# Mutating a minibinder against a PemK/MazF family toxin

The target is a PemK/MazF family toxin from a type II toxin-antitoxin system of Actinomycetota, and the binder is a helical protein of 92 residues. Plausible as they may be, all structures and binding effects here are computed predictions, not measurements.

Target sequence: MIRAGSVVWVDLGAPAGTEQGGRRPGLVISSADHLDVTRLVTVLPCTTRDRGWPNHVALRGAGTPVPTLAMTEQPRTISRERIRGVIGDVSPECMADVMAWVSRWLAGPATRRF

Starting design: MSEESIKAILRFEDFLEKLKEEGLSYEEAVEKIYEYWQNNLLKGKSKEARDYIEFLYESLLEDAEDDSEEAKADLYFSARLEVRAFLYLFAR

Predicted starting complex, target first:
Amino acid sequence: MIRAGSVVWVDLGAPAGTEQGGRRPGLVISSADHLDVTRLVTVLPCTTRDRGWPNHVALRGAGTPVPTLAMTEQPRTISRERIRGVIGDVSPECMADVMAWVSRWLAGPATRRF
Amino acid sequence: MSEESIKAILRFEDFLEKLKEEGLSYEEAVEKIYEYWQNNLLKGKSKEARDYIEFLYESLLEDAEDDSEEAKADLYFSARLEVRAFLYLFAR
């Protein structure tokens, strides 16, 4: 069962195409409520390319085969059918760090549209 | 966040609203967003800031095969957060 903090293999490529295309790790940030009432999941795509930018947070506790970072500024909401397997779960401390960055982007200045 | 950064965010959000009206494919929208970032965010910025924008562009193109309305809505939502992250890191 997946939950917030789960690291999963996701297919972010085209729905049609190769069976091996587009697979990469994603960090689940969906709440339990979002997972319970939808067939969707919100993930942060992950990368192995570490450029030292602090908003790309290293996954700790998940047991990824190589050092892996979640890109906190790039949430994707996808069908759960695109999940291909579970790698592990990040530590609670890692998840708190990730969500602090995500919240920073979501709680930015409001637009002034009416 | 500075007043300059807030204005830059609001101008980009205005650009995105106009872009949504053009009926673009996902890939076409990514190209227009990247062009906007190059012309409006990178003037006078360091090589690292340019490398960051290039990294974002490459990351967005990895999903370019999906033209669904859901994927485009995700693109436009994420682009707003990406500009906020860019300005947080490099608007000095």
């Amino acid at each position: 069962m997946i939950r917030a903090g789960s690291v999963v293999w996701v297919d972010l490529g085209a729905p049609a195409g190769t069976e091996q295309g587009g697979r990469r790790p994603g960090l689940v940030i969906s709440s339990a409520d979002h997972l319970d009432v939808t067939r969707l999941v919100t993930v942060l795509p992950c990368t192995t390319r570490d450029r030292g930018w602090p908003n790309h947070v290293a996954l700790r506790g998940a047991g990824t085969p190589v050092p892996t970072l979640a890109m906190t500024e790039q949430p994707r909401t996808i069908s759960r059918e695109r999940i291909r397997g579970v790698i592990g779960d990040v530590s609670p401390e890692c998840m708190a760090d990730v969500m602090a960055w995500v919240s920073r982007w979501l709680a930015g200045p409001a637009t002034r549209r009416f | 966040m500075s007043e300059e950064s807030i204005k830059a965010i609001l101008r980009f959000e205005d650009f995105l609203e106009k872009l949504k009206e053009e009926g673009l494919s996902y890939e076409e929208a990514v190209e227009k967003i990247y062009e906007y970032w190059q012309n409006n965010l990178l003037k006078g910025k360091s090589k690292e800031a340019r490398d960051y924008i290039e990294f974002l562009y490459e990351s967005l193109l990895e999903d370019a095969e999906d033209d669904s309305e859901e994927a485009k809505a995700d693109l436009y939502f994420s682009a707003r957060l990406e500009v906020r992250a860019f300005l947080y890191l490099f608007a000095r």

The binder sits on the target mainly through helices 3 and 4. On helix 3, Tyr52 and Phe55 lie against target Trp53. The binder's Glu58, Glu62 and Asp63, with Asp66 in the following loop, form salt bridges to target Arg49, Arg24, Arg76 and Arg82, respectively. Helix 4 gathers Leu81, Arg84, Ala85 and Tyr88 around target Trp105, while helix 1 meets Pro109 in the target's C-terminal tail.

Each variant is made from and compared with the working design, the best binder so far, which is initially the starting design.

## R84P

Q: What happens when proline replaces Arg84 in the binder's helix 4?

A: The variant is predicted to bind much more weakly and is dropped. Arg84 rests against target Trp105 and Gly108 and hydrogen-bonds to the backbone of Pro109, whereas proline only grazes Trp105. Lacking a backbone NH, proline probably also disturbs the helix.

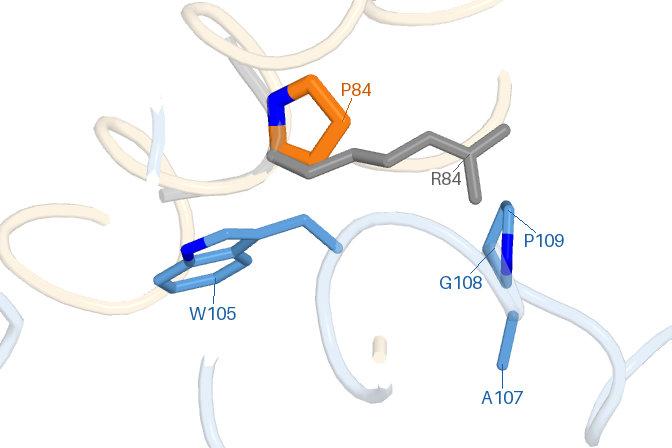
R84P beside target Trp105, Gly108 and Pro109, with the old side chain in gray, the new one in orange and target residues in blue. Dashes in these pictures mark polar contacts in a single prediction; the text follows the consensus of the predictions, so the two can differ.

## S59N

Q: How does asparagine compare with Ser59 in the binder's helix 3?

A: Predicted affinity is about the same, so serine stays. Its hydrogen bond to target Gln74 gives way to contact with target Met71, and binder Tyr52 and Asp63 gain hydrogen bonds to target Glu73 and Arg76. These changes may cancel out.

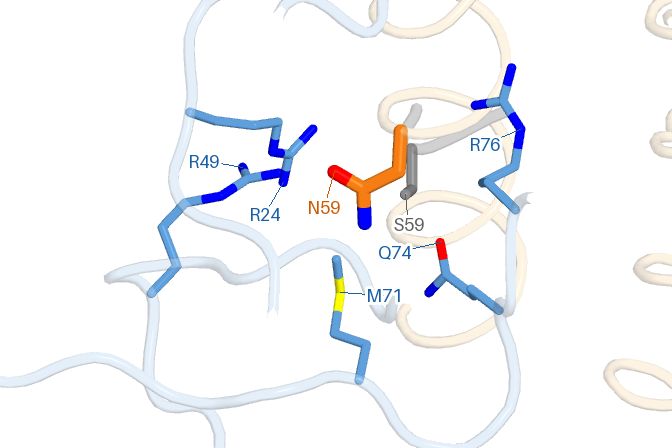
S59N with target Met71, Gln74 and Arg76.

## E48K/S78I/R84E/A85P

Q: What follows from two charge reversals, combined with isoleucine and proline in helix 4?

A: The modelled interaction gets far weaker, and the set is discarded. No reliable pose emerges, so the new contacts are unknown. The reversals alter residues that hydrogen-bond to target Trp53 and Pro109, and proline could distort the helix beside target Trp105, but no single cause is isolated.

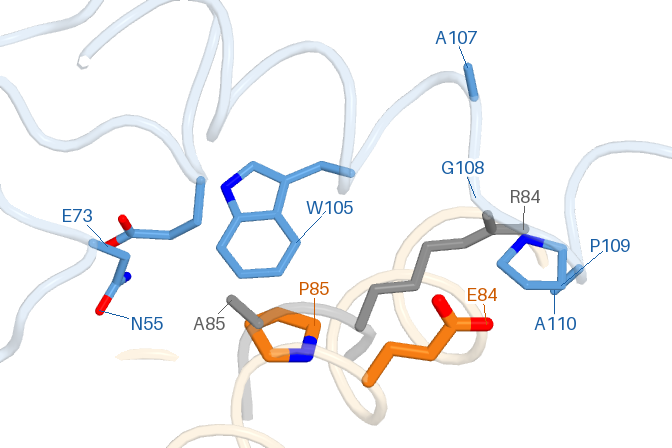
A85P and R84E near target Glu73, Trp105 and Pro109.

## Y52L/F55W/S59H/S78L

Q: Suppose binder position 52 shrinks while 55, 59 and 78 grow. What is the result?

A: These mutations are expected to reduce affinity sharply, and none is kept. Leucine cannot make the hydrogen bond from binder Tyr52 to target Asn55, and the larger side chains may crowd the interface. Both ideas are inferences, since the variant's placement is uncertain.

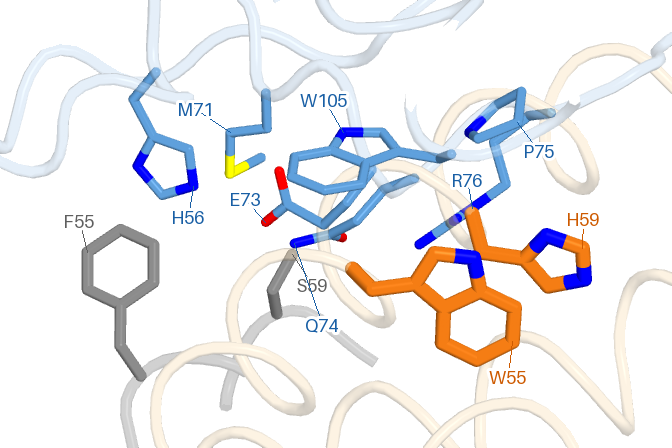
F55W and S59H, laid onto the working design's pose, with target His56, Met71 and Gln74.

## S78V

Q: What does valine alone do in place of Ser78 in the binder's helix 4?

A: Predicted binding becomes much weaker, and serine is retained. Ser78 makes only glancing contact with the target loop from Glu73 to Arg76, yet with valine the binder has no dependable pose. A branched, nonpolar side chain may fit poorly so close to this largely polar loop.

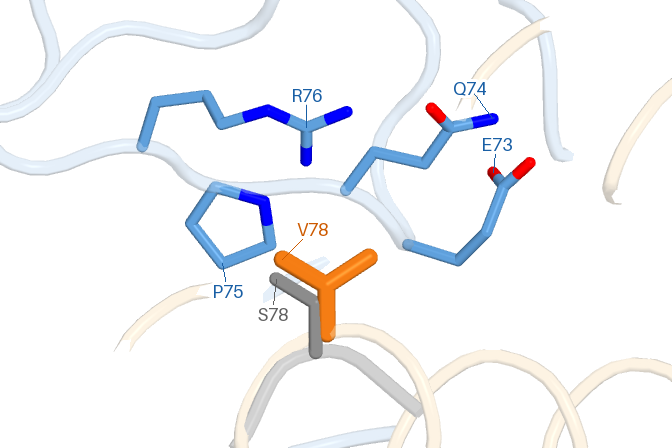
S78V, overlaid on the working design's pose, beside target Glu73 through Arg76.

## E13Q/E62Y/F77M/F90H

Q: How does the binder fare when two glutamates and two phenylalanines are replaced across helices 1, 3 and 4?

A: It is predicted to bind far more weakly, so the working design stands. The new arrangement is unresolved. E62Y removes the charge that pairs with target Arg24, and F77M removes the ring against target Leu106. Either could matter, as could the other two mutations, although their sites had little contact.

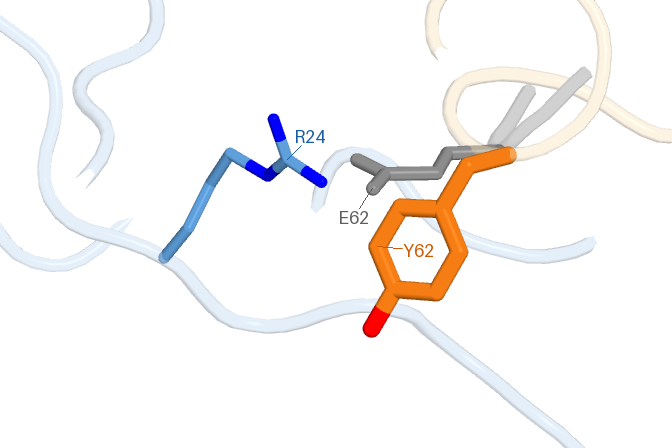
E62Y with target Arg24.

## I6M/D51W/A85I/F90W

Q: What comes of adding two tryptophans, a methionine and an isoleucine?

A: A large drop in affinity is expected, and the variant is set aside. Binder Ala85 nestles against target Glu73 and Trp105, where isoleucine may lack room. The tryptophans replace residues that only brush target Trp53, and methionine alters a contact with target Pro109. Without a trustworthy pose, the cause stays open.

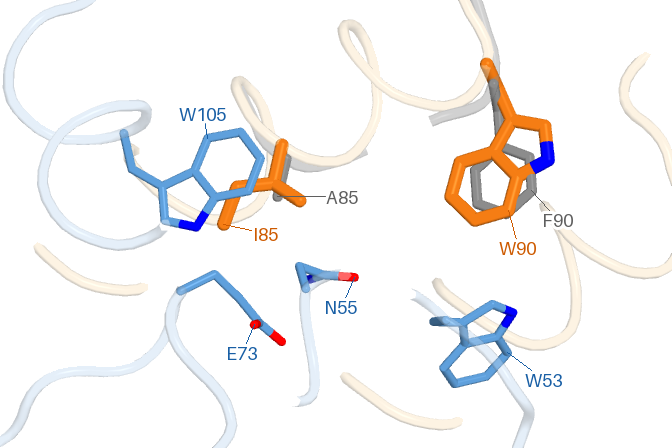
A85I and F90W, placed on the working design's pose, near target Trp53, Glu73 and Trp105.

## D51Y/F55Y/E65Y/L81P

Q: What is the effect of three tyrosines together with a proline in helix 4?

A: The modelled interaction weakens greatly, and all four are rejected. The binder cannot be placed reliably. Proline is a plausible culprit, since it removes the leucine lying against target Pro75, Trp105 and Leu106 and may bend the helix, but the tyrosines could contribute too.

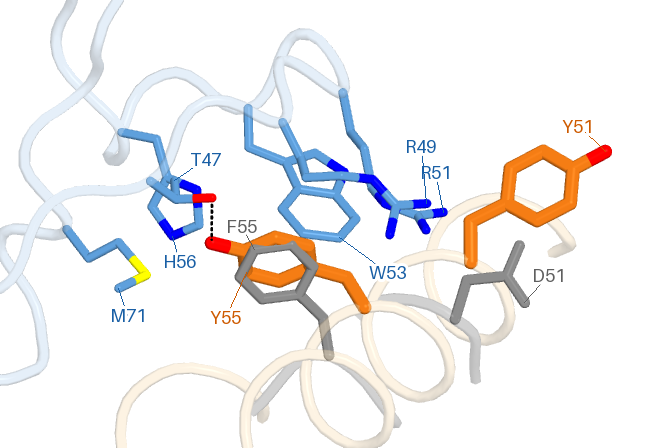
F55Y and D51Y with target Arg49, Arg51 and Trp53.

## L10E/F55H/D74N/A85R

Q: What if three nonpolar binder residues become polar or charged, and Asp74 becomes neutral?

A: This combination is predicted to bind much more weakly and is not kept. Arginine may be too large for the space Ala85 occupies beside target Trp105, and histidine changes the ring that meets target Trp53 and Met71. No convincing pose is available to distinguish the four effects.

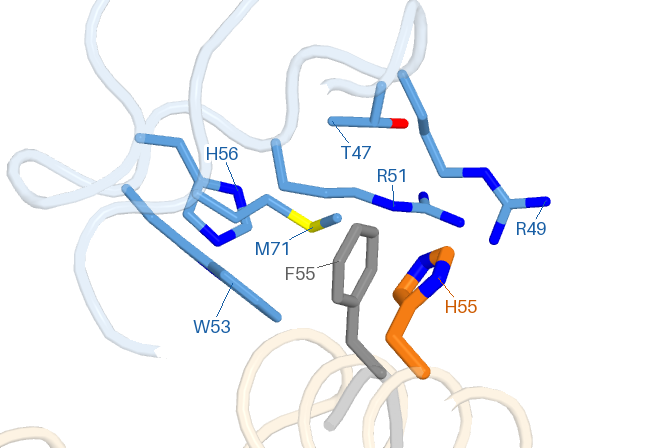
F55H among target Arg49, Trp53, His56 and Met71.

## E48L/L56I/D63S/F77W

Q: How do three mutations in helix 3 combine with tryptophan at binder position 77?

A: Together they are expected to reduce affinity greatly, leaving the working design unchanged. The variant gives up the side chains that hydrogen-bond to target Trp53 and pair with target Arg76, and reshapes those touching target Glu73 and Leu106. Its pose is too uncertain to show what replaces these contacts.

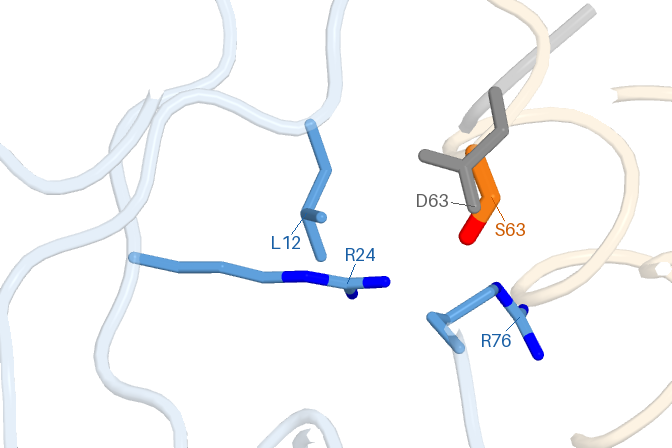
D63S, superimposed on the working design's pose, with target Leu12, Arg24 and Arg76.

## F77L

Q: What happens when leucine replaces Phe77 in the binder's helix 4?

A: The modelled interaction gets much weaker, so this variant is dropped. Phenylalanine reaches target Leu106, while the smaller leucine makes no lasting target contact. Binder Asp74 also loses its hydrogen bond to the backbone of target Thr77, suggesting that in this sequence the ring helps seat the helix.

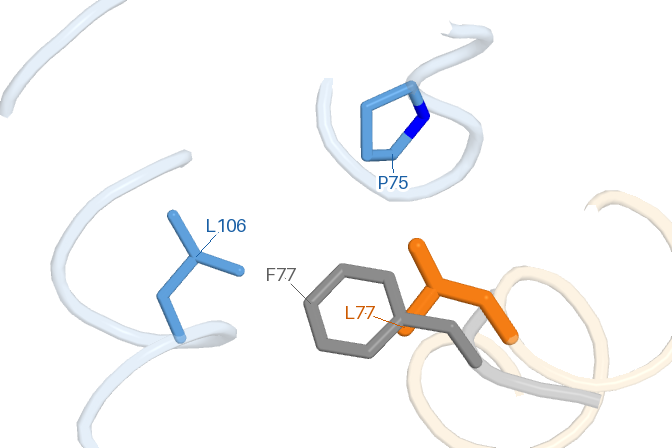
F77L with target Pro75 and Leu106.

## F55W

Q: How does tryptophan on its own compare with Phe55 in the binder's helix 3?

A: It is expected to reduce affinity severely, and phenylalanine stays. Phe55 fits among target Thr47, Arg49, Arg51, Trp53, His56 and Met71. With tryptophan, no well-defined complex is predicted, perhaps because the double ring is too large for that site.

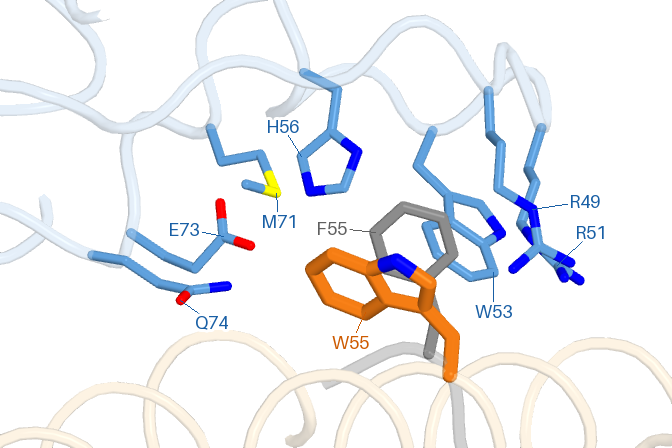
F55W beside target Arg49, Trp53, His56 and Met71.

## L10E

Q: What does glutamate alone do in place of Leu10 in the binder's helix 1?

A: The variant is predicted to bind more tightly and becomes the working design. Leucine only skims target Ala110 and Arg112. Glutamate lies against target Thr111 and Arg112, forming both a salt bridge with that arginine and a hydrogen bond to its backbone.

Binder Ile9 and Glu13 also gain contacts with the tail, so an acid appears to suit this arginine-rich segment. The same mutation was part of L10E/F55H/D74N/A85R, where its companions evidently masked any benefit.

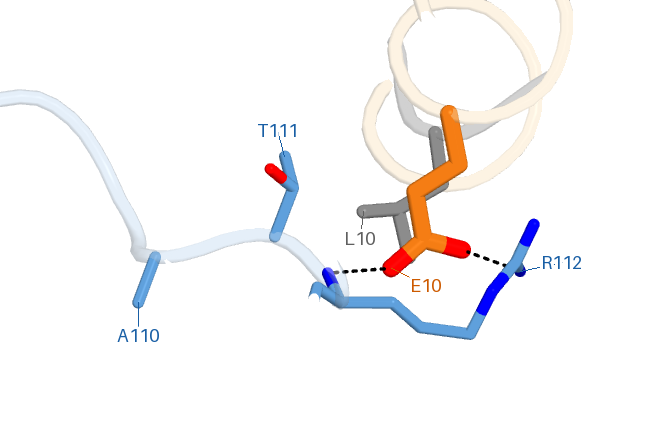
L10E with target Ala110, Thr111 and Arg112.

## E82T

Q: What follows when threonine replaces Glu82 in the binder's helix 4?

A: The modelled interaction gets stronger, and E82T joins L10E in the working design. Glutamate lies against target Glu73 and Gln74, whereas threonine hydrogen-bonds to Gln74. Binder Leu56 and Leu60 now reach that glutamine too, and binder Ser59 meets target Met71, though binder Arg84 loses contact with target Gly108.

A shorter, neutral side chain plausibly relieves repulsion from target Glu73 and lets helix 3 settle against the loop.

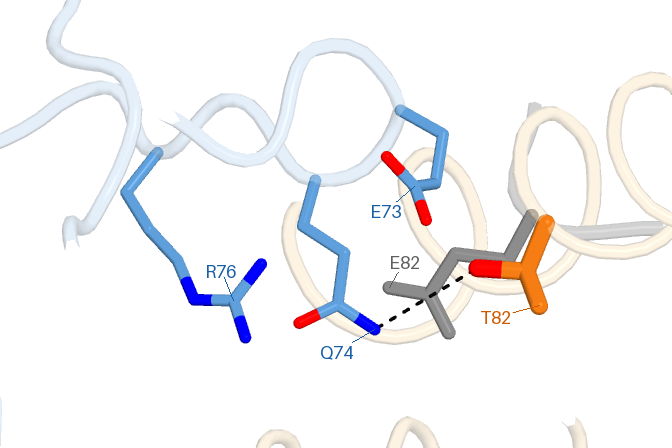
E82T near target Glu73, Gln74 and Arg76.

## K47Q

Q: What is the effect of swapping Lys47 for glutamine in the binder's helix 3?

A: Predicted binding is essentially unchanged, and lysine remains. Neither side chain makes sustained contact with the target, which probably explains the result. Elsewhere, binder Asp63 loses some packing against target Arg76 at no evident cost.

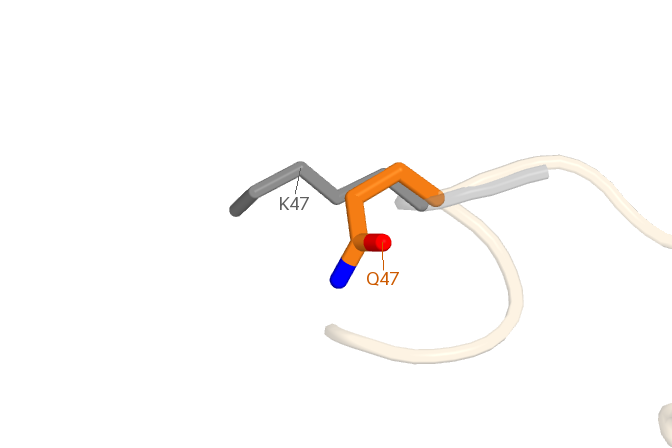
K47Q, with no target residue close enough to be drawn.

## D63E/E65G/D74N/F77L

Q: How does the binder respond to four mutations spanning helix 3, helix 4 and their connecting loop?

A: The set is expected to enhance affinity, and all four enter the working design. Binder Glu63 preserves the salt bridge to target Arg76, and Asn74 keeps the hydrogen bond to the backbone of target Thr77. Binder Gly65 and Leu77 touch the target only lightly. Binder Glu70 gains contact with target Ile78 and a salt bridge to target Arg82, while binder Ile6, Glu17 and Ser59 lose contacts.

Glycine may let the loop adjust, but no mutation can be credited individually. F77L, which greatly weakened predicted binding in the starting design, is tolerated here, possibly because the hydrogen bond from position 74 now survives.

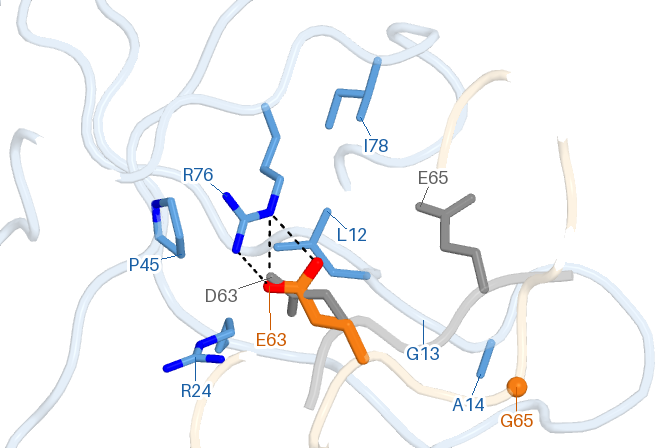
D63E and E65G with target Leu12, Gly13, Ala14 and Arg76.

## L89I

Q: What happens when Leu89 in the binder's helix 4 becomes isoleucine?

A: The modelled interaction holds about level, so leucine is kept. Isoleucine maintains contact with target Pro54 and also reaches Asn55, while binder Glu17 regains contact with target Arg113. The added contacts bring no clear advantage.

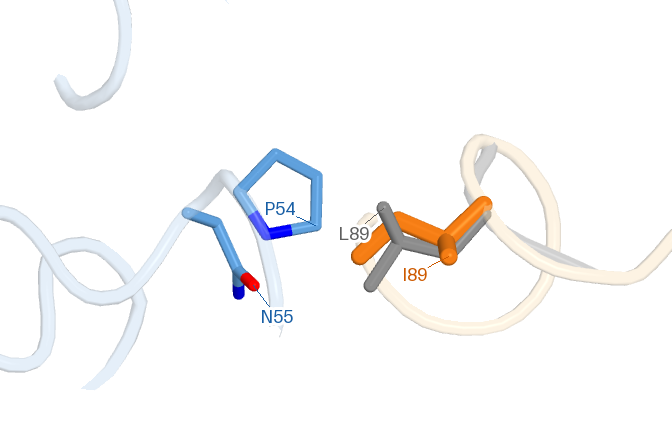
L89I beside target Pro54 and Asn55.

## L89M

Q: How does the more flexible methionine fare at the same position?

A: Little change in affinity is expected, and leucine again stays. Methionine also touches target Pro54 and Asn55, suggesting that this site accepts similarly sized nonpolar side chains of different shapes.

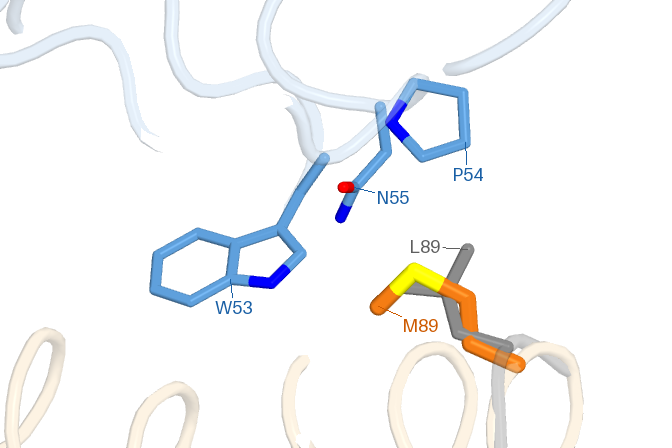
L89M with target Trp53, Pro54 and Asn55.

## F55E

Q: What results from replacing Phe55 with glutamate in the binder's helix 3?

A: The variant is predicted to bind about as tightly and is not adopted. Glutamate keeps contact with target Arg49 and Trp53 but loses Thr47, Arg51 and His56. Binder Ser59 gains a hydrogen bond to target Arg24 and binder Glu63 rests against target Arg76, while binder Glu70 lets go of target Ile78 and Arg82.

The nearby target arginines may make an acid acceptable, although no salt bridge to it appears. Given F55W, extra bulk seems more harmful here than losing the ring, though the two mutations were made in different working designs.

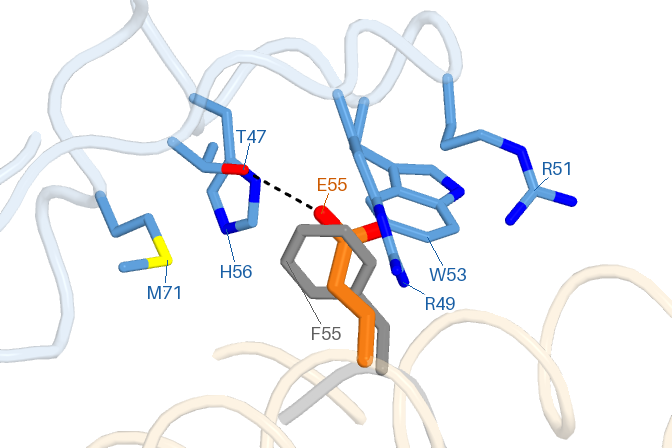
F55E among target Arg49, Arg51, Trp53 and His56.

## The final design and what the target favors

The best design carries L10E/D63E/E65G/D74N/F77L/E82T. It is predicted to bind far more tightly than the starting design, with a confidently modelled interface.

Final sequence: MSEESIKAIERFEDFLEKLKEEGLSYEEAVEKIYEYWQNNLLKGKSKEARDYIEFLYESLLEEAGDDSEEAKANLYLSARLTVRAFLYLFAR

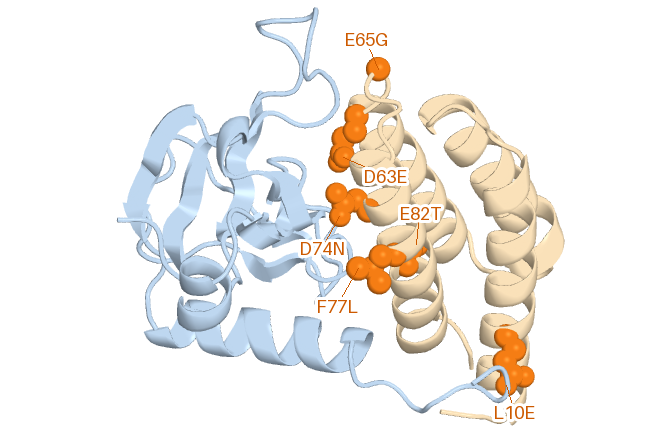
The whole final complex, with the target in pale blue, the binder in pale orange and side chains that differ from the start as orange spheres.

The predictions favor acidic side chains facing this target's arginines. Binder Glu10 and Asp14 pair with target Arg112 and Arg113 in the tail. Binder Asp51, Glu58, Glu62 and Glu63 meet target Arg51, Arg49, Arg24 and Arg76, respectively, and binder Asp66 and Glu70 share target Arg82. Of these acids, only Glu10 has its benefit isolated by a single mutation.

Around target Trp105, the modelled interface rests on the binder's nonpolar Leu81, small Ala85, aromatic Tyr88 and long Arg84. Near target Glu73 and Gln74, the predictions favor small, neutral hydroxyl side chains, as in binder Ser78 and Thr82. Binder position 55 accepts phenylalanine or glutamate, and position 89 accepts leucine, isoleucine or methionine.

The predictions argue against proline in helix 4, tryptophan at 55, larger nonpolar residues at 78 and, less certainly, added bulk at 85. Leucine at 77 depends on context, and is tolerated in a design where position 74 keeps its hydrogen bond to the target's backbone.